Client: This site on an Hpt domain-containing protein from unclassified Halobacteriovorax mixes greasy helical surfaces with acidic side chains and loop backbone. How does a nanobody satisfy all three?

Target: MIFVKADIDPELVSLIPDFIKYTLLDYEKLSSFYKLNDIGGMSSVCHTILGSAKSYGFFQLDQIVFNLQKALKDGDEDSLQKWFETLSRYAEFLKEQYC

Starting nanobody: QVQLVESGGGLVQPGGSLRLSCAASGSIFSSIIMGWYRQAPGKQRELVAHILNPRFLKYADSVKGRFTISRDNAKNTVYLQMNSLKPEDTAVYYCNEYRAYYDPENGGGRLTPSSWGQGTQVTVSS

The two are predicted to dock like this:
Amino acid sequence: MIFVKADIDPELVSLIPDFIKYTLLDYEKLSSFYKLNDIGGMSSVCHTILGSAKSYGFFQLDQIVFNLQKALKDGDEDSLQKWFETLSRYAEFLKEQYC
Amino acid sequence: QVQLVESGGGLVQPGGSLRLSCAASGSIFSSIIMGWYRQAPGKQRELVAHILNPRFLKYADSVKGRFTISRDNAKNTVYLQMNSLKPEDTAVYYCNEYRAYYDPENGGGRLTPSSWGQGTQVTVSS
Repeated sequence: MIFVKADIDPELVSLIPDFIKYTLLDYEKLSSFYKLNDIGGMSSVCHTILGSAKSYGFFQLDQIVFNLQKALKDGDEDSLQKWFETLSRYAEFLKEQYC
Repeated sequence: QVQLVESGGGLVQPGGSLRLSCAASGSIFSSIIMGWYRQAPGKQRELVAHILNPRFLKYADSVKGRFTISRDNAKNTVYLQMNSLKPEDTAVYYCNEYRAYYDPENGGGRLTPSSWGQGTQVTVSS
């Protein structure tokens, strides 16, 4: 997946710093649960991210986390690893573009 | 087509309170970021508060602790409770909604405001 910045109207740019901050904090929680193999914890954080990503125009984030959540529900460890690694690269992209 | 109707403005003394309402017609209200803006004469429009859900809400520094934004998704309505009003709060108040959609030409998403309504006047004076 090639990562692209969301196109945010200039009047709405002030909304984005808090969204990025909380998304990156949620990523850190998800990463901790992944290392512990805590499926319930991961699923809970996926729900949290999915509650806002699309509404803020971050459709790539929404797609990545949706697929991660699906892998959790299906018990698909190969997809779980794939989408978690994709999310980790996306988190670095967010840090580079918005931090 | 979504229409936004602001109401609840009026004349109030300093230290008083007002509750603004913004009624929306038709649309998927619960997944939309709602906001209140204000514009005083000769000044640029400024964000007062926005809300998606209880986790994602924010206030301008000038109104923190005095104003409270809330939404009732069953009524498609956003509220702004304004307490401890000051003369500098005098402005026309607008609500707006922000829609996100996929933009295949950019390969990403786009977040844009809707049309602005007429607003509701708030005047804080002795």

Consultant: At the start, its CDR1 and CDR2 lie against the helices, while CDR3 also hydrogen-bonds to the target's loop at D7 and D9. Numbering is sequential along each chain, not an antibody scheme. All structures and binding outcomes here are predictions, with no measured affinities behind them.

Client: What do S31A and G109F do?

Consultant: Together they are predicted to be very harmful. S31 in CDR1 and G109 in CDR3 originally make backbone hydrogen bonds with target S55 and D7, respectively. No reliable complex emerges, and neither change can be blamed alone.

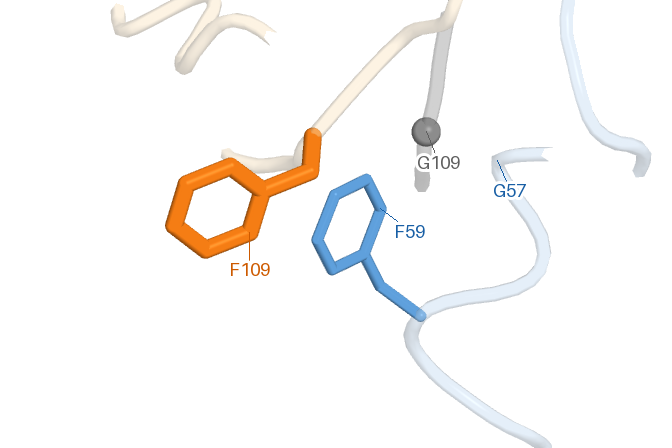
G109F is overlaid on the earlier pose near target G57 and F59, with old side chains gray, new ones orange and target residues blue. These views use one predicted model apiece and draw its polar contacts as dashes; only those that persist from model to model count as bonds in the text.

Client: And Y101F, in CDR3?

Consultant: It is predicted to be harmless, with no gain, so tyrosine stays. Either ring only grazes target F59, suggesting the hydroxyl contributes little.

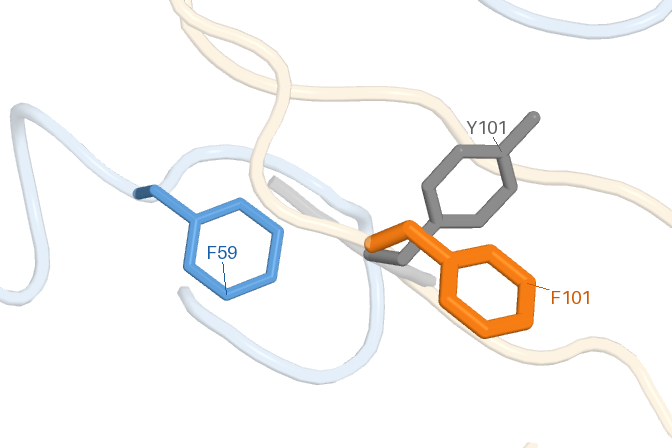
Y101F is shown beside target F59.

Client: How about Y98E with Y102D?

Consultant: That pair is predicted to be severely harmful. These CDR3 tyrosines rest on target L12 and F59, and the new design has no dependable pose. Carboxylates probably suit such greasy partners poorly.

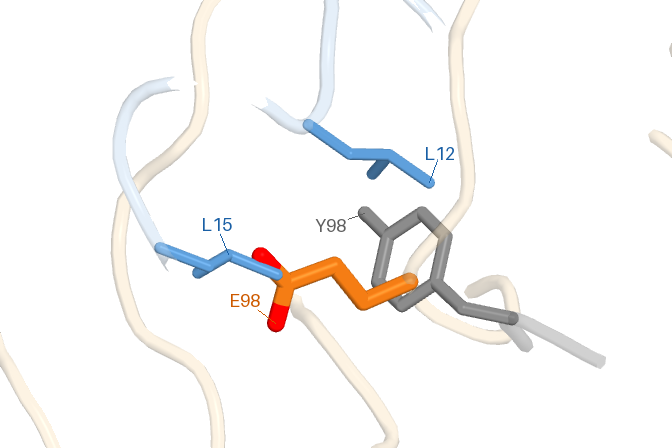
Y98E is overlaid on the earlier pose near target L12 and L15.

Client: What about Y98F?

Consultant: This is predicted to be helpful, and it is carried forward. Phenylalanine keeps target L12 and adds L15, although binder R55 loses contact with target T48. Shedding the hydroxyl plausibly lets the ring settle against the leucines.

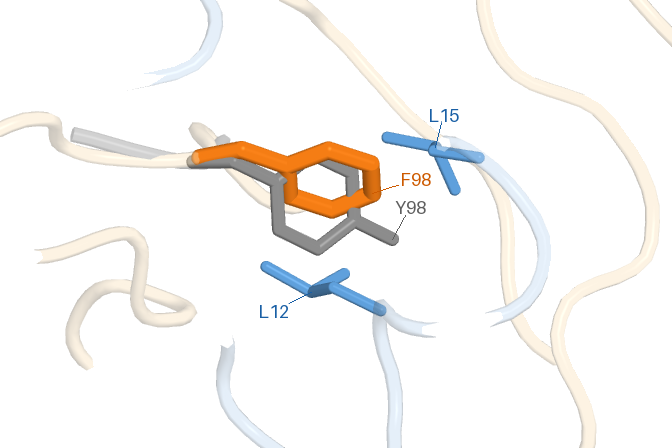
Y98F is shown with target L12 and L15.

Client: What happens with G108T and R110I in CDR3?

Consultant: The combination is predicted to be helpful and becomes the best design so far. Where glycine merely skims the target, threonine hydrogen-bonds to the backbone of target K5. Isoleucine gives up arginine's salt bridge and packing with target D7. The new bond may outweigh that loss, but the effects aren't separated.

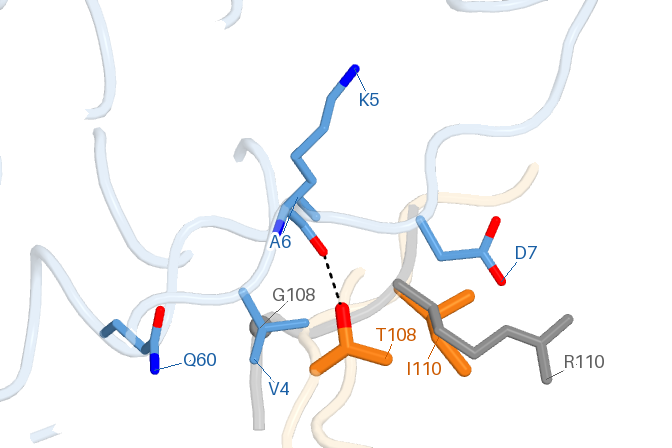
G108T and R110I appear with target V4, K5, A6, D7 and Q60.

Client: And L52W with F56N, in CDR2?

Consultant: They are predicted to be very harmful. Binder L52 sits against target S52, S55 and Y56, and binder F56 against target F19, Y22, S52 and Y56. Afterwards the docking is uncertain. Tryptophan may crowd the site, or asparagine may be too polar.

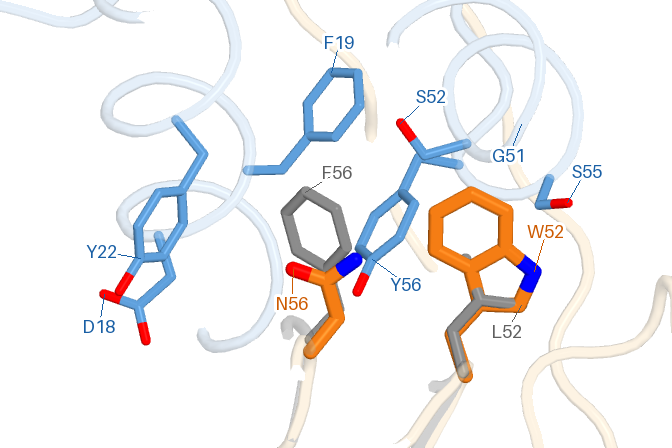
L52W and F56N are overlaid on the earlier pose near target F19, Y22, S52 and Y56.

Client: Suppose we combine F56W and L111Y?

Consultant: That is predicted to be strongly harmful. The binder shifts, and tryptophan trades target Y56 for D18. In CDR3, L111 bonds to the backbone of target D7 and D9 and nestles against I8, L12 and Y56; tyrosine retains only packing on D9 and L12. Binder T108 also loses its hydrogen bond. New contacts form elsewhere, but apparently don't compensate.

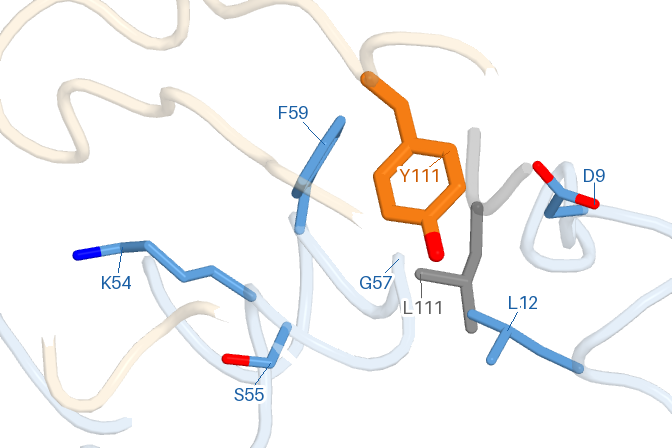
L111Y is shown near target D9 and L12, with the old binder laid onto the new pose.

Client: What of Y102P with T108G?

Consultant: These are predicted to be harmful. Proline still meets target F59, but glycine cannot make threonine's bond to target K5. That loss may matter, despite new contacts from binder K58 to target S14 and binder N106 to target V4. Proline could also strain CDR3.

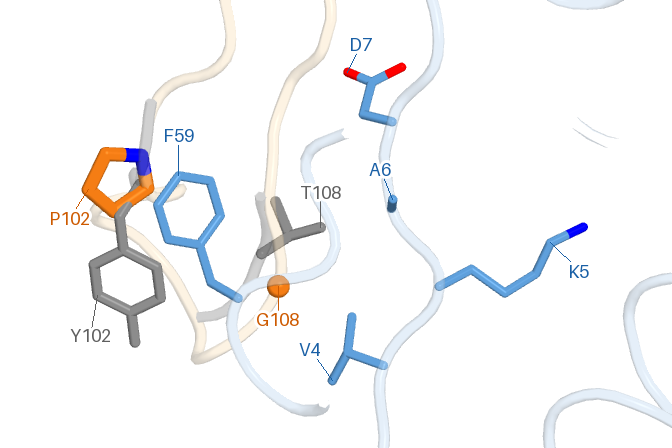
T108G and Y102P appear with target V4, K5, D7 and F59.

Client: How do S31Y and Y101T fare?

Consultant: The pair is predicted to be harmful. Binder residue 31 keeps its backbone bond to target S55, and residue 101 still just brushes target F59, so the contacts offer no explanation.

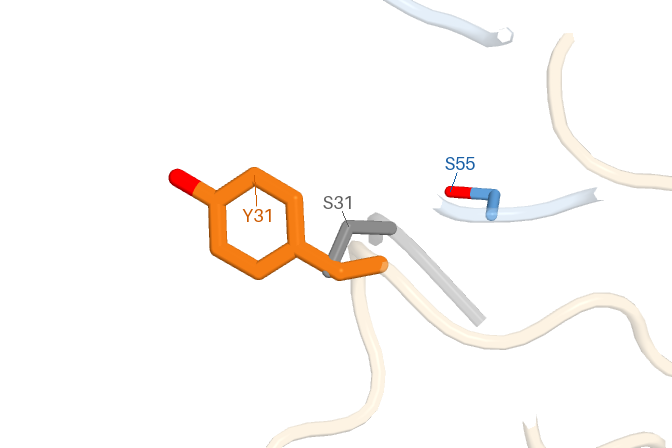
S31Y is shown beside target S55.

Client: And F56W with G109R?

Consultant: This design is predicted to be very harmful to binding. Phenylalanine's aromatic packing and glycine's backbone bond to target D7 give way to an unresolved pose. Added bulk at either position could be responsible.

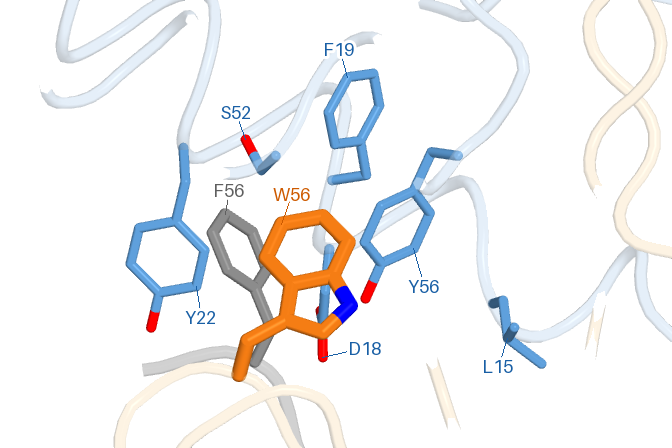
F56W is overlaid on the earlier pose near target F19, Y22 and Y56.

Client: What about F56V plus A100I?

Consultant: Together they are predicted to be severely harmful. A100, in CDR3, fits against target S55 and F59, where isoleucine may lack room, while valine may fall short of phenylalanine's partners. Without a credible pose, both ideas are tentative.

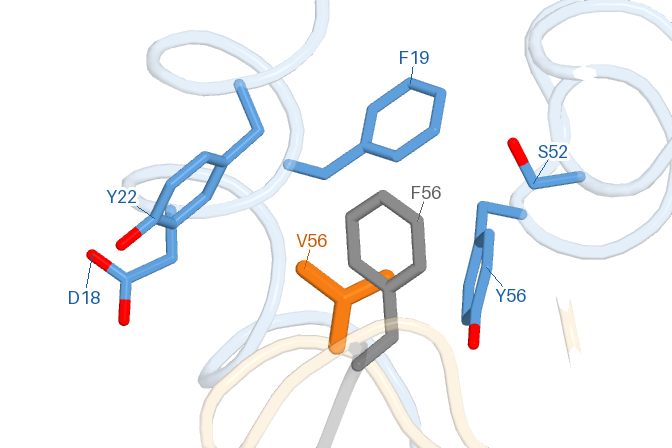
F56V is shown with target D18, F19, Y22, S52 and Y56.

Client: And G109Y with L111S?

Consultant: They are predicted to be very harmful. Both original residues bond to the target loop's backbone, and the new design finds no convincing placement. Serine is probably too small and polar to replace leucine against target I8, L12 and Y56, though tyrosine may contribute too.

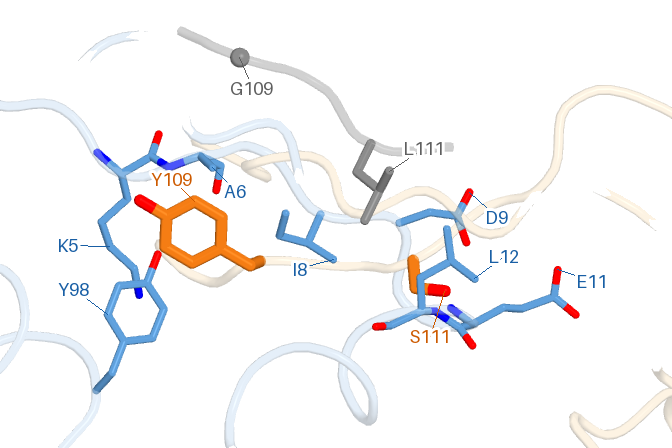
G109Y and L111S are overlaid on the earlier pose near target A6, I8, D9 and L12.

Client: What do I33R and G109D do?

Consultant: The combination is predicted to be strongly harmful. I33, in CDR1, lies against target L15, S55 and Y56, a poor setting for a charge, and aspartate at 109 might repel target D7. No trustworthy pose is available to check either inference.

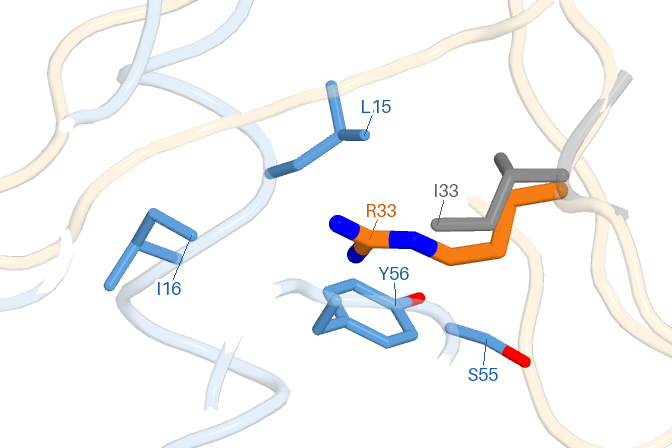
I33R is overlaid on the earlier pose near target L15, S55 and Y56.

Client: How about Y101V alone?

Consultant: It is predicted to be harmful. Contact with target F59 is marginal before and after, which explains nothing. Since phenylalanine is tolerated, a ring here may support CDR3's shape, or branching near the backbone may disturb it.

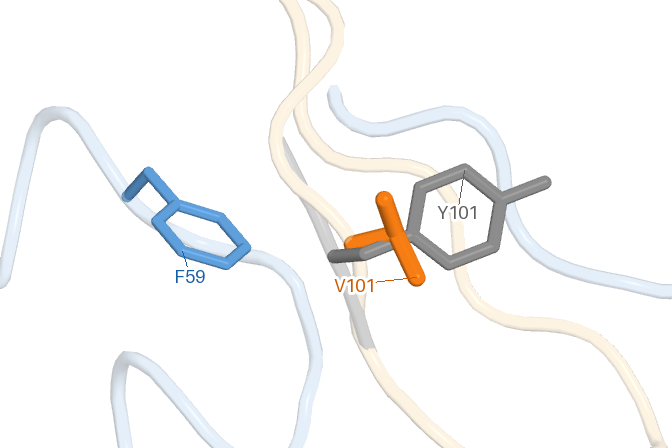
Y101V is shown beside target F59.

Client: And L111I?

Consultant: This is predicted to be very harmful. Isoleucine keeps leucine's packing against target I8, L12 and Y56 and the backbone bond to D7, but loses the one to D9. Its branch, closer to the main chain, may spoil the pairing between the loops.

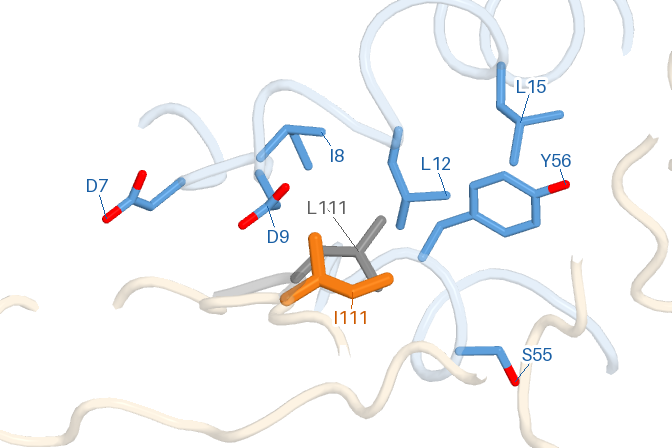
L111I appears with target D7, I8, D9, L12 and Y56.

Client: What about F56Y with T108W?

Consultant: The pair is predicted to be severely harmful, leaving the binder's placement in doubt. Tryptophan removes the threonine hydroxyl available to target K5, while tyrosine brings a hydroxyl into phenylalanine's aromatic surroundings. Either might be costly.

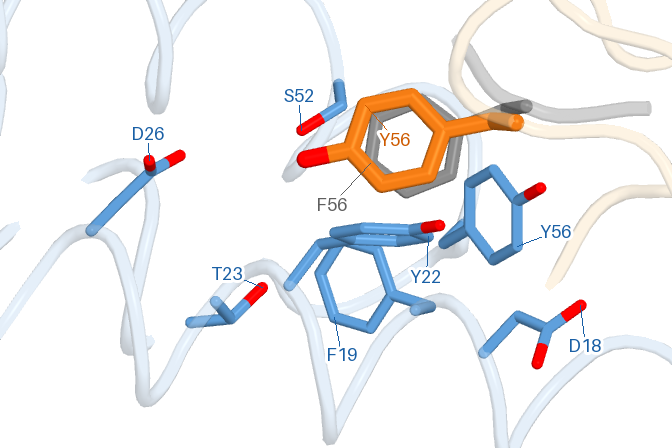
F56Y is shown with target D18, F19, Y22, D26 and Y56.

Client: And F56L with N106M?

Consultant: They are predicted to be helpful, and both are kept. Leucine holds target F19 and Y56 while releasing Y22 and S52. In CDR3, methionine, like asparagine, hardly reaches target V4, but binder T108 now rests against it. Leucine may fit more comfortably, though the contacts don't reveal which change helps.

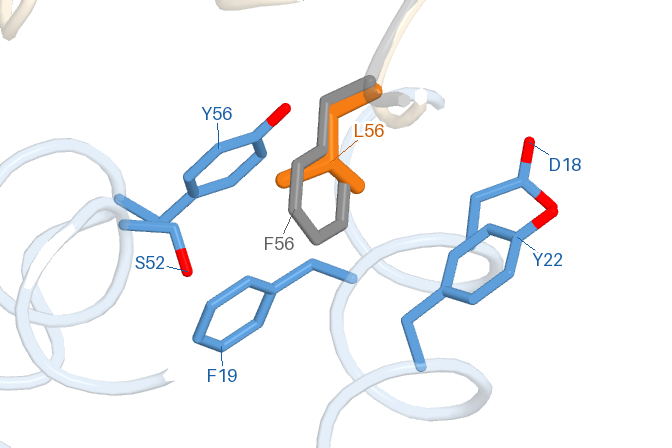
F56L is shown with target F19, Y22, S52 and Y56.

Client: Which design comes out best overall?

Consultant: The one carrying F56L, Y98F, N106M, G108T and R110I. Its interface is confidently modelled, and it is predicted to bind far better than the start.

Final nanobody: QVQLVESGGGLVQPGGSLRLSCAASGSIFSSIIMGWYRQAPGKQRELVAHILNPRLLKYADSVKGRFTISRDNAKNTVYLQMNSLKPEDTAVYYCNEFRAYYDPEMGTGILTPSSWGQGTQVTVSS

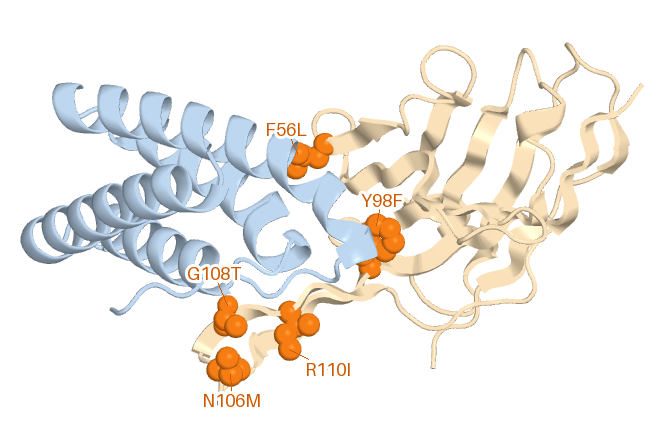
The final complex shows the target in pale blue, the binder in pale orange and side chains differing from the start as orange spheres.

Client: So what does this target want from a binder?

Consultant: The predictions favor well-fitted nonpolar side chains against its helices: binder F98 on target L12 and L15, binder I33, L52 and L56 around target Y56, and binder A100 and Y102 against target F59. Along its loop, they favor backbone pairing through binder G109 and L111, with T108 bonding to target K5. Binder R45 and R55 keep salt bridges to target E11 and D26, whereas R110's can be spared, at least alongside G108T.

They favor keeping leucine at binder position 111, where even isoleucine is costly, and an aromatic ring at 101. They also argue against charges on the greasy patches, replacing G109, or enlarging residue 56, though those warnings rest only on paired changes.